Side-chain changes in an antibody Fv against a bacterial helix-turn-helix regulator

The starting design is an antibody Fv that sits across the helices of a bacterial helix-turn-helix transcriptional regulator, mainly through its heavy-chain loops. All structures and binding outcomes here are model predictions, not assay measurements. Numbering runs sequentially along each chain.

Target: MATRTAAQRRFEERAAYDAYLATCPARELLDRLSDKWVSLVLTALADGPLRYSDVNRVIAGVSQKMLTRTLRALERDGLLTRTVTASVPVRVDYRLTPLGRSLLPVMAAVKAWAEDHIEEVRTARLGYDRAAAEPPVSGP

Starting design: VH: EVQLVESGGGLVQPGGSLRLSCAASGFLSTVYEIHWVRQSPGKGLEWVARIIPAVGSTRYADSVKGRFTISADTSKNTAYLQMNSLRAEDTAIYYCSRWTFLLSLLKEYWGQGTLVTVSS VL: DIQMTQSPILLSASVGDRVTITCRASQDIESSLAWYQQRTNGSPRLLIYSASNLASGVPSRFSGSRSGTDFTLTISSLQPEDEADYYCQQLYSFPYTFGAGTKVEIK

The two are predicted to dock like this:
Amino acid sequence: MATRTAAQRRFEERAAYDAYLATCPARELLDRLSDKWVSLVLTALADGPLRYSDVNRVIAGVSQKMLTRTLRALERDGLLTRTVTASVPVRVDYRLTPLGRSLLPVMAAVKAWAEDHIEEVRTARLGYDRAAAEPPVSGP
Amino acid sequence: EVQLVESGGGLVQPGGSLRLSCAASGFLSTVYEIHWVRQSPGKGLEWVARIIPAVGSTRYADSVKGRFTISADTSKNTAYLQMNSLRAEDTAIYYCSRWTFLLSLLKEYWGQGTLVTVSS
Amino acid sequence: DIQMTQSPILLSASVGDRVTITCRASQDIESSLAWYQQRTNGSPRLLIYSASNLASGVPSRFSGSRSGTDFTLTISSLQPEDEADYYCQQLYSFPYTFGAGTKVEIK
């Protein structure tokens, strides 16, 4: 029976860990929620359905192209639904699904942590930057 | 259609207690923030406290920390401000404000205010 | 605490005038600033959020801008209904402090 080298074992273990991270559901969700427009759309629909024009108006600075892309991505993931009503003019409404709505408490928890700890984070950053900016004291 | 109504204000002696209520109606979302803001003739607007009911996260101004407690009963769509050990400087109109959860300024709703007077 | 220094304290202007109100933050707050209007006997009403974004239902004559830690609310053409107190509030870190206010009066 052939024995693997220590280097071969380390490589194989790292490769398995990297493959795990690439498929990790938590990472996939965090990547989605880090998109500025995703978070804003989910928040805009929190109080009920809106027409496209209402979502666009509520979200300052979003282009129509970016908003359309974001809405389609969220629809594709099952986080919202798009309902077309045959009227004059045609009415299109967007609504969070129960799955999409279940993300709101998760986003609230992230917001709460950030707000509770951001001053500690900022203080640490300032101390690090000040230490890095000071020239080292020359030898004896 | 949406409405916030504060209640529970009144006259109280120094050292006393009051509980303010902020009753919400017409809102569909159960994920939101409630803020209490007070206004006095000499000091203008002062932020007092915030709760995120979905996760129970609370924050307080230093001037009220340890004396005031913000809470919410989501089944009644009502937030509360329990005010203990009241002082003359707590005299103010108290407003509740409901904010859209992640973008706290995307939609803000304000009640009409309730007056708290702390006096002998 | 972050101090918000608001000026002027009192501003008297005529209908049609361009009105400018300034808030200075005691430290960098990025764009985390809101502007409020409060009419006599009324509740505060959000005008501007994130320094420059117009809130829903607010007339387009209102605008906000930022230069560093200096923030400006502008009313391009003052109307009679704009007679009110105006406040800034920073939303960068707790406690969310307000400016002392600016009273705008119509001559």

Heavy-chain F101 and L102, in CDR-H3, lie against a patch formed by target S39, T43, L104, M107 and K111. Beside it, heavy-chain E33, R50 and R59 form salt bridges with target K111, E115 and D116, respectively. The light chain reaches target V58 and A60 at one edge and E115, E119 and R122 at the other. Each variant is compared with the parent sequence, meaning the best design so far.

Heavy-chain F101Y+L102G+L103I with light-chain Y92G is predicted to be damaging. The model cannot place this variant reliably, so its contacts are unknown. The glycines remove the side chains that covered target S39, T43 and M107 and hydrogen-bonded to R122, a plausible cost, though no single change can be blamed.

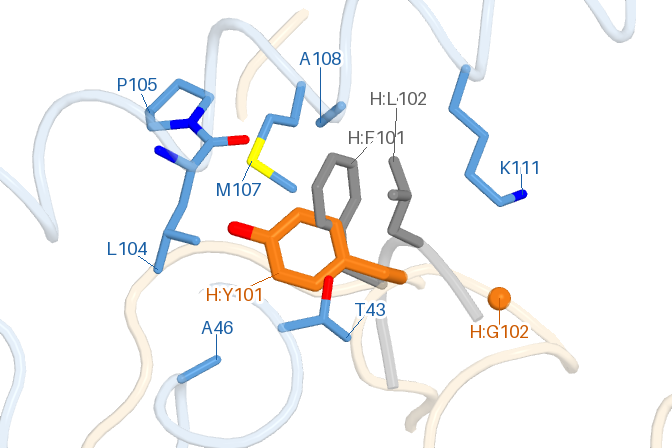
Heavy-chain F101Y+L102G near target T43, L104, M107 and K111, with old side chains gray, new ones orange and target residues blue. Here and below, any dashes link polar atoms that lie close in one sampled model; the discussion ignores those that don't recur across predictions.

Heavy-chain F101W+S104G is predicted to be harmless, though no gain, and the parent stays. Tryptophan keeps the contact with target K111 but loses those with L104 and M107, while the glycine only grazes target L40. A bigger ring buys no extra packing here.

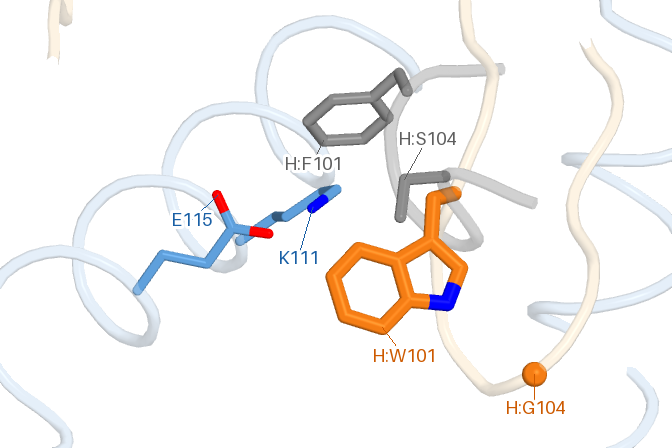
Heavy-chain F101W+S104G with target K111 and E115, the old binder overlaid on the new pose.

With heavy-chain L28R+S57D+L102Q and light-chain Y96F, predicted affinity is lower. No dependable pose emerges. Glutamine puts a polar group where leucine met target M107, phenylalanine lacks the hydroxyl that bonded to target E115, and the aspartate would sit near acidic target D116. Any of these could contribute.

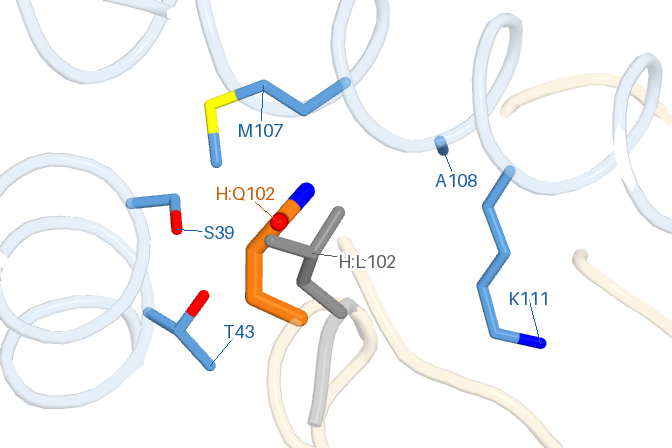
Heavy-chain L102Q beside target S39, T43 and M107.

Heavy-chain E33Q with light-chain Y92K is less likely to bind, by the model. The pose is again uncertain. Glutamine gives up the charge that paired with target K111, and lysine brings a positive charge to where tyrosine lay against target R122, so both changes look electrostatically unfavorable.

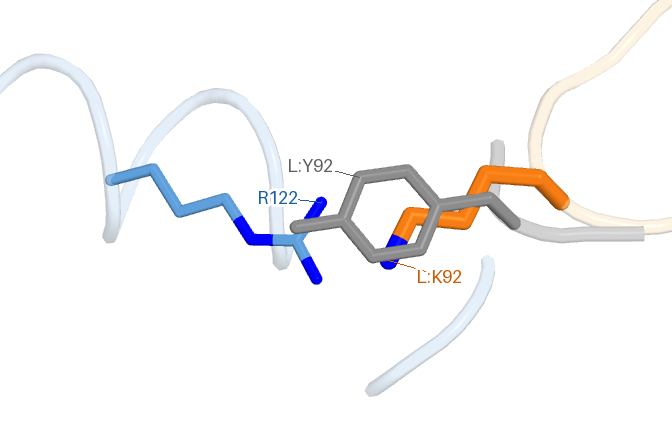
Light-chain Y92K beside target R122.

For heavy-chain E33R+R50N+S57E with light-chain N53I, the predicted effect is negative. There is no trustworthy structure to inspect, but the changes remove the salt-bridge partners of target K111 and E115 and put arginine near K111. That mismatch may outweigh anything isoleucine offers target A60.

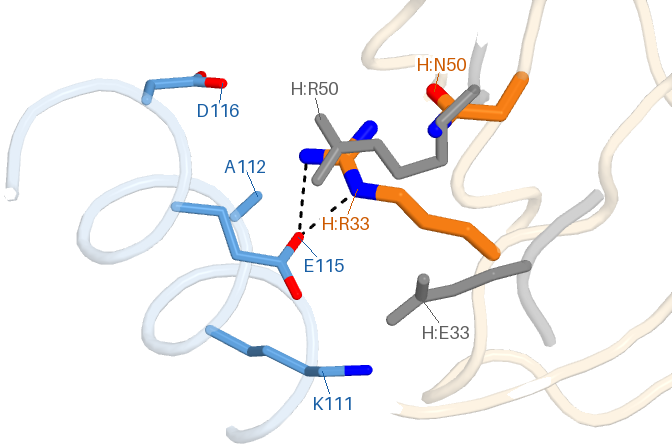
Heavy-chain E33R+R50N near target K111, E115 and D116.

Heavy-chain R59K with light-chain S56I is predicted to be advantageous, and becomes the parent sequence. In CDR-H2, lysine keeps the salt bridge to target D116 and rests against E115 instead of bonding to its backbone. In CDR-L2, isoleucine reaches target R57 where serine had no stable contact. Some packing is lost elsewhere, and the credit cannot be divided.

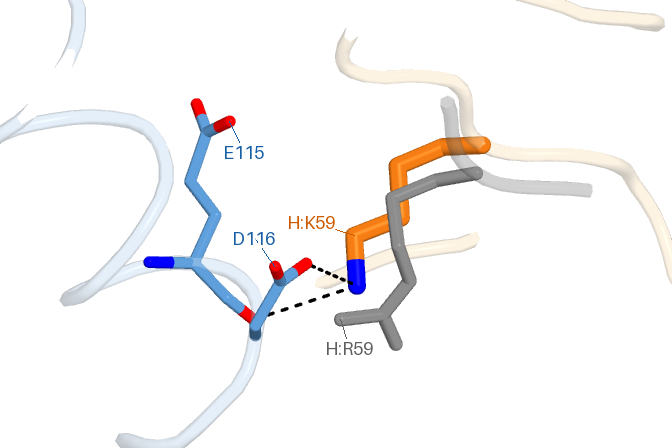
Heavy-chain R59K beside target E115 and D116.

Predicted affinity is higher with heavy-chain Y32F+S104E, and both changes are carried forward. The contacts do not explain why. Neither ring at position 32 holds onto the target, the glutamate merely brushes target L40, and light-chain I56 loses its contact with target R57.

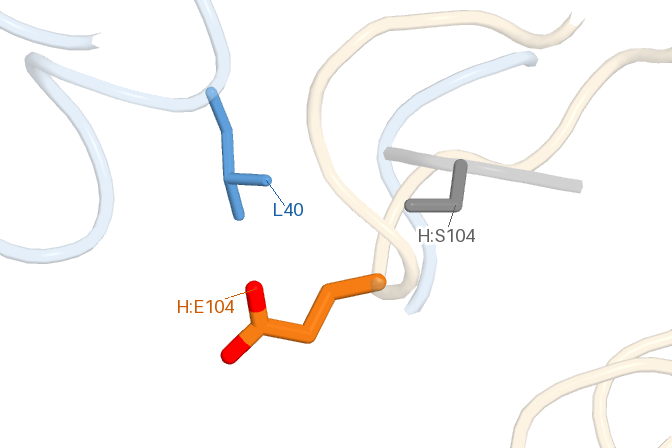
Heavy-chain S104E near target L40, the old binder overlaid on the new pose.

Heavy-chain L28E with light-chain I56S is predicted to be tolerated, with no clear difference, so neither is kept. Glutamate lies against target D47, which leucine only skimmed, while serine gives up the contact isoleucine now makes with target V58. These edge positions seem permissive, unless their effects cancel.

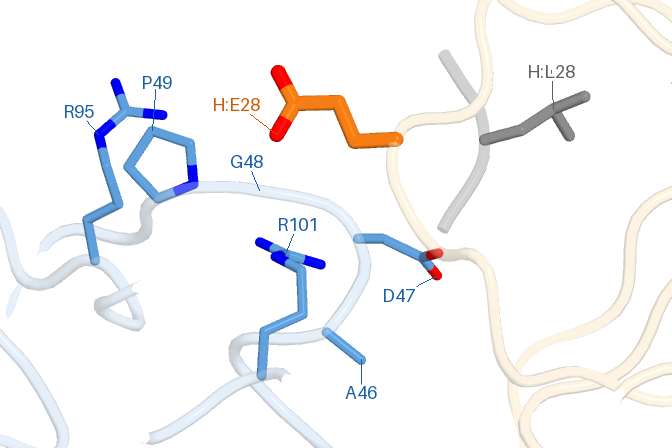
Heavy-chain L28E near target A46, D47 and R101.

Heavy-chain F101A with light-chain Y49L is predicted to be harmful. Alanine preserves the backbone hydrogen bond from position 101 to target K111 but loses the ring's packing against M107, A108 and K111. Light-chain Y49 had only a marginal contact with target V58, so the missing phenylalanine is the likelier cause.

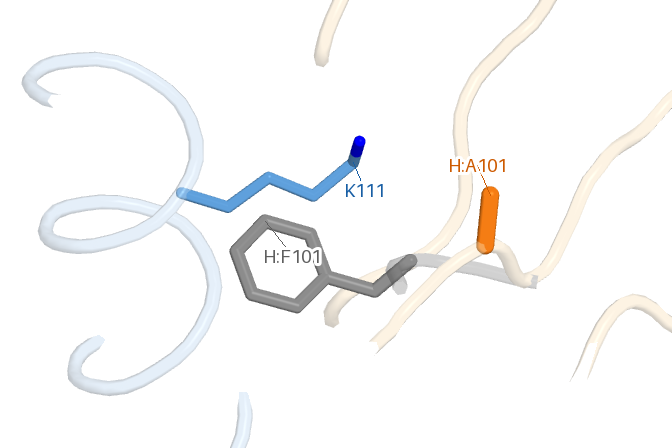
Heavy-chain F101A beside target K111, the old binder overlaid on the new pose.

For heavy-chain S29I+K107R with light-chain I56S+Y96Q, the predicted effect is positive, and this becomes the parent sequence. Where lysine made no lasting contact, arginine forms a salt bridge with target D47 and a hydrogen bond to the A44 backbone. Its guanidinium group can serve several acceptors at once, making it the most plausible contributor. The other new residues stay off the target, and heavy-chain F32 takes over the packing on target A46 and D47 from position 29.

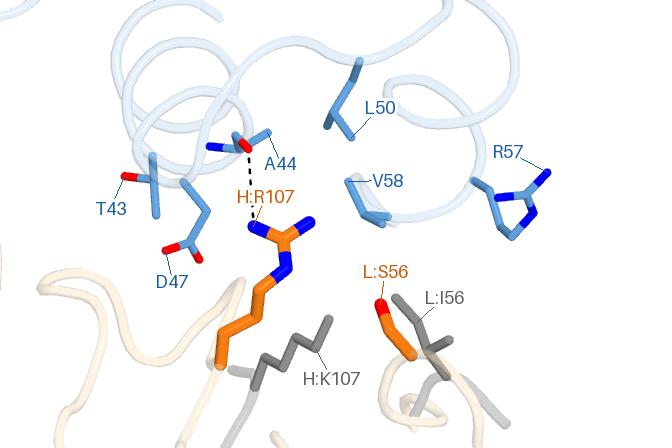
Heavy-chain K107R and light-chain I56S, with target T43, A44, D47 and V58.

Heavy-chain L28E+V31M is more likely to bind, by the model, and both changes are kept. Valine in CDR-H1 touched only target L104, whereas the longer, flexible methionine spans R101, L104 and P105. Position 28 has no stable contact before or after, which points to methionine as the probable source.

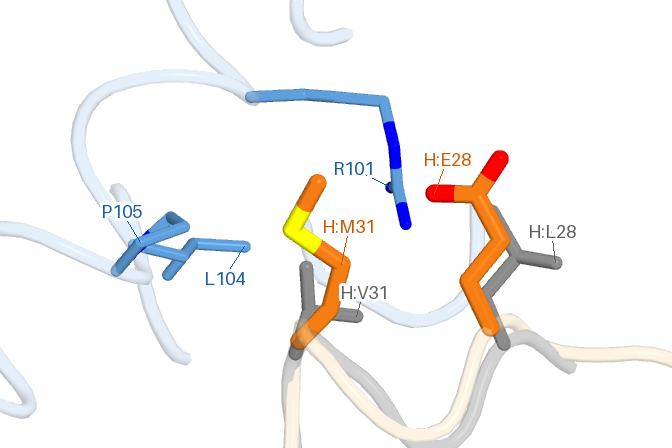
Heavy-chain V31M+L28E near target R101, L104 and P105.

Heavy-chain K59R+R98S is predicted to be severely damaging. The model finds no convincing pose. In the parent, R98 at the base of CDR-H3 forms a salt bridge with target D47, which serine cannot do. Arginine at 59 already paired with target D116 in the starting design, so losing R98 is the stronger suspect.

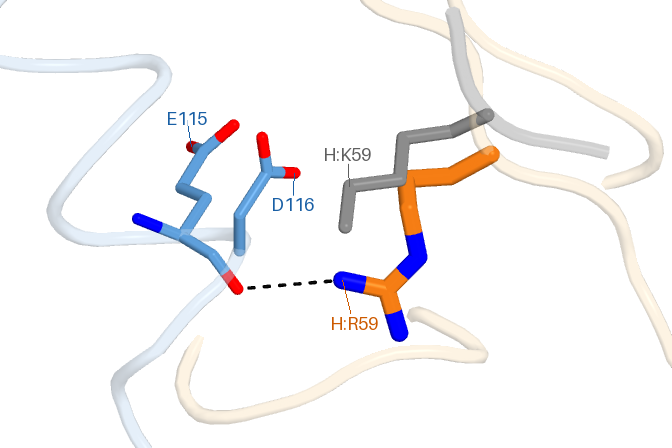
Heavy-chain K59R near target E115 and D116.

Predicted affinity is lower with heavy-chain K59R+T100A. Arginine keeps the salt bridge to target D116 and regains the bond to the E115 backbone, but alanine hardly reaches target T43, against which threonine fitted. That lost packing may be the cost, although lysine could also simply suit position 59 better.

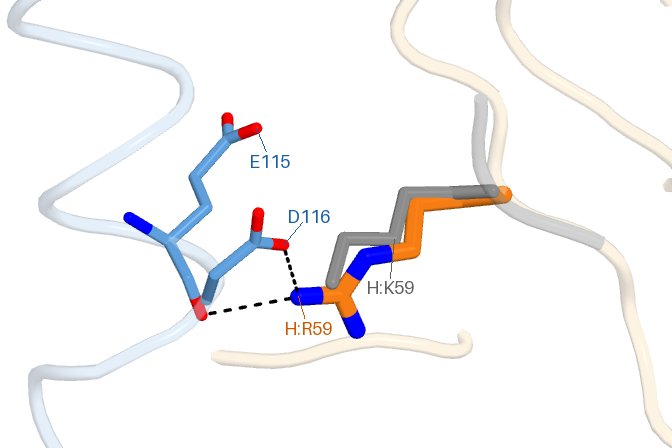
Heavy-chain K59R with target E115 and D116.

Heavy-chain E33S+F101L+L105F with light-chain Y49H has a strongly negative predicted effect. Serine loses the salt bridge to target K111, and leucine at 101 retains A108 and K111 but not L104. Phenylalanine at 105 loses the hold leucine has in the parent on target T43, A44 and V58, suggesting that hydrophobicity alone is not enough there. The histidine makes no stable contact.

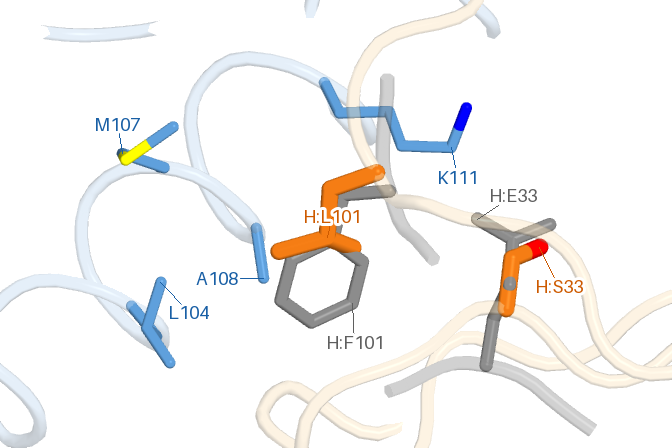
Heavy-chain F101L+E33S near target L104, A108 and K111.

Heavy-chain F101T+L105E is far less likely to bind, by the model. Threonine also falls short of target L104, and glutamate, a poor match for a largely nonpolar surface, leaves T43, A44 and V58. A new salt bridge between heavy-chain E28 and target R101 does not make up for this.

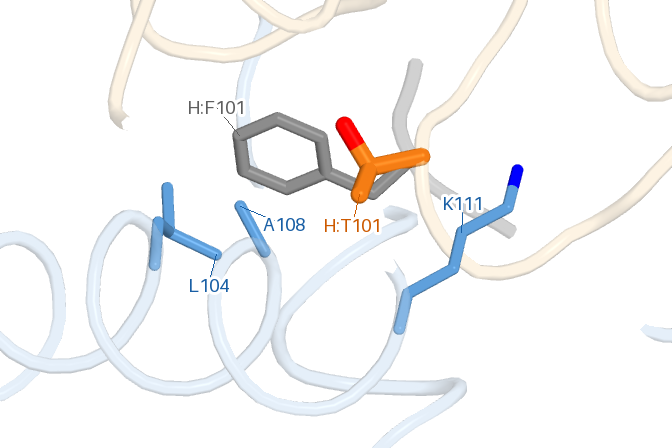
Heavy-chain F101T beside target L104, A108 and K111.

Heavy-chain L105H with light-chain Y49H is predicted to be very harmful. Light-chain position 49 just grazes target V58 either way, but histidine at 105 loses leucine's packing, and heavy-chain R107 loses its bond to the target A44 backbone. Heavy-chain L103 and L106 pick up contacts without rescuing the result. Since F101 is unchanged, this is the clearest hint that L105 matters in its own right.

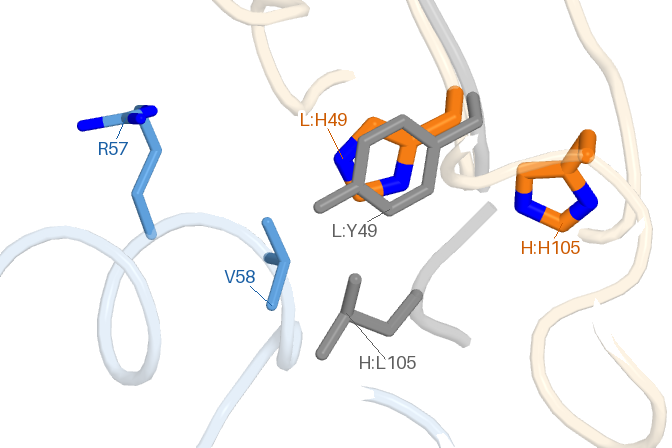
Heavy-chain L105H and light-chain Y49H near target R57 and V58, the old binder overlaid on the new pose.

The best design overall carries heavy-chain L28E+S29I+V31M+Y32F+R59K+S104E+K107R and light-chain Y96Q, with light-chain position 56 back to serine. It is predicted to bind far better than the start, with a confidently modelled interface.

Final design: VH: EVQLVESGGGLVQPGGSLRLSCAASGFEITMFEIHWVRQSPGKGLEWVARIIPAVGSTKYADSVKGRFTISADTSKNTAYLQMNSLRAEDTAIYYCSRWTFLLELLREYWGQGTLVTVSS VL: DIQMTQSPILLSASVGDRVTITCRASQDIESSLAWYQQRTNGSPRLLIYSASNLASGVPSRFSGSRSGTDFTLTISSLQPEDEADYYCQQLYSFPQTFGAGTKVEIK

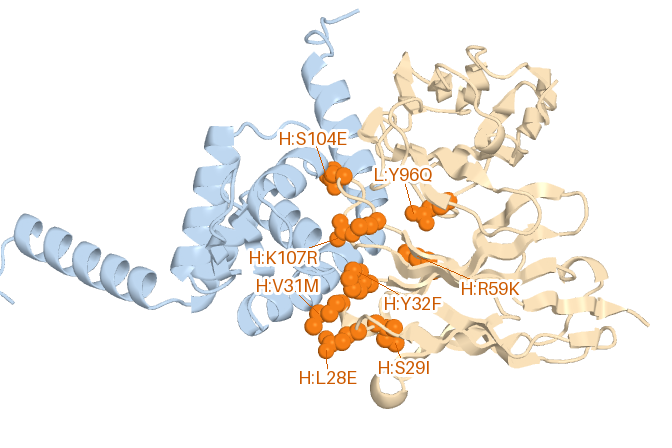
The final complex, target pale blue and binder pale orange, with side chains that differ from the start as orange spheres.

Against this target, the predictions favor a well-fitted nonpolar center, though every change was tried alongside others and individual roles are inferred. On the heavy chain, that means phenylalanine at 101 against target L104, A108 and K111, leucine at 102 over S39, L40, T43 and M107, and leucine at 105 on T43, A44 and V58. Threonine at 100 and methionine at 31 extend the packing.

Around that center, the model prefers matched charges: heavy-chain R98 and R107 for target D47, E33 for K111, R50 for E115 and K59 for D116, along with light-chain Y92 against target R122. The predictions argue against shrinking heavy-chain positions 100 to 102, putting a ring or a charge at 105, and removing or reversing those paired charges. Heavy-chain 28 and light-chain 56 appear to leave the most freedom.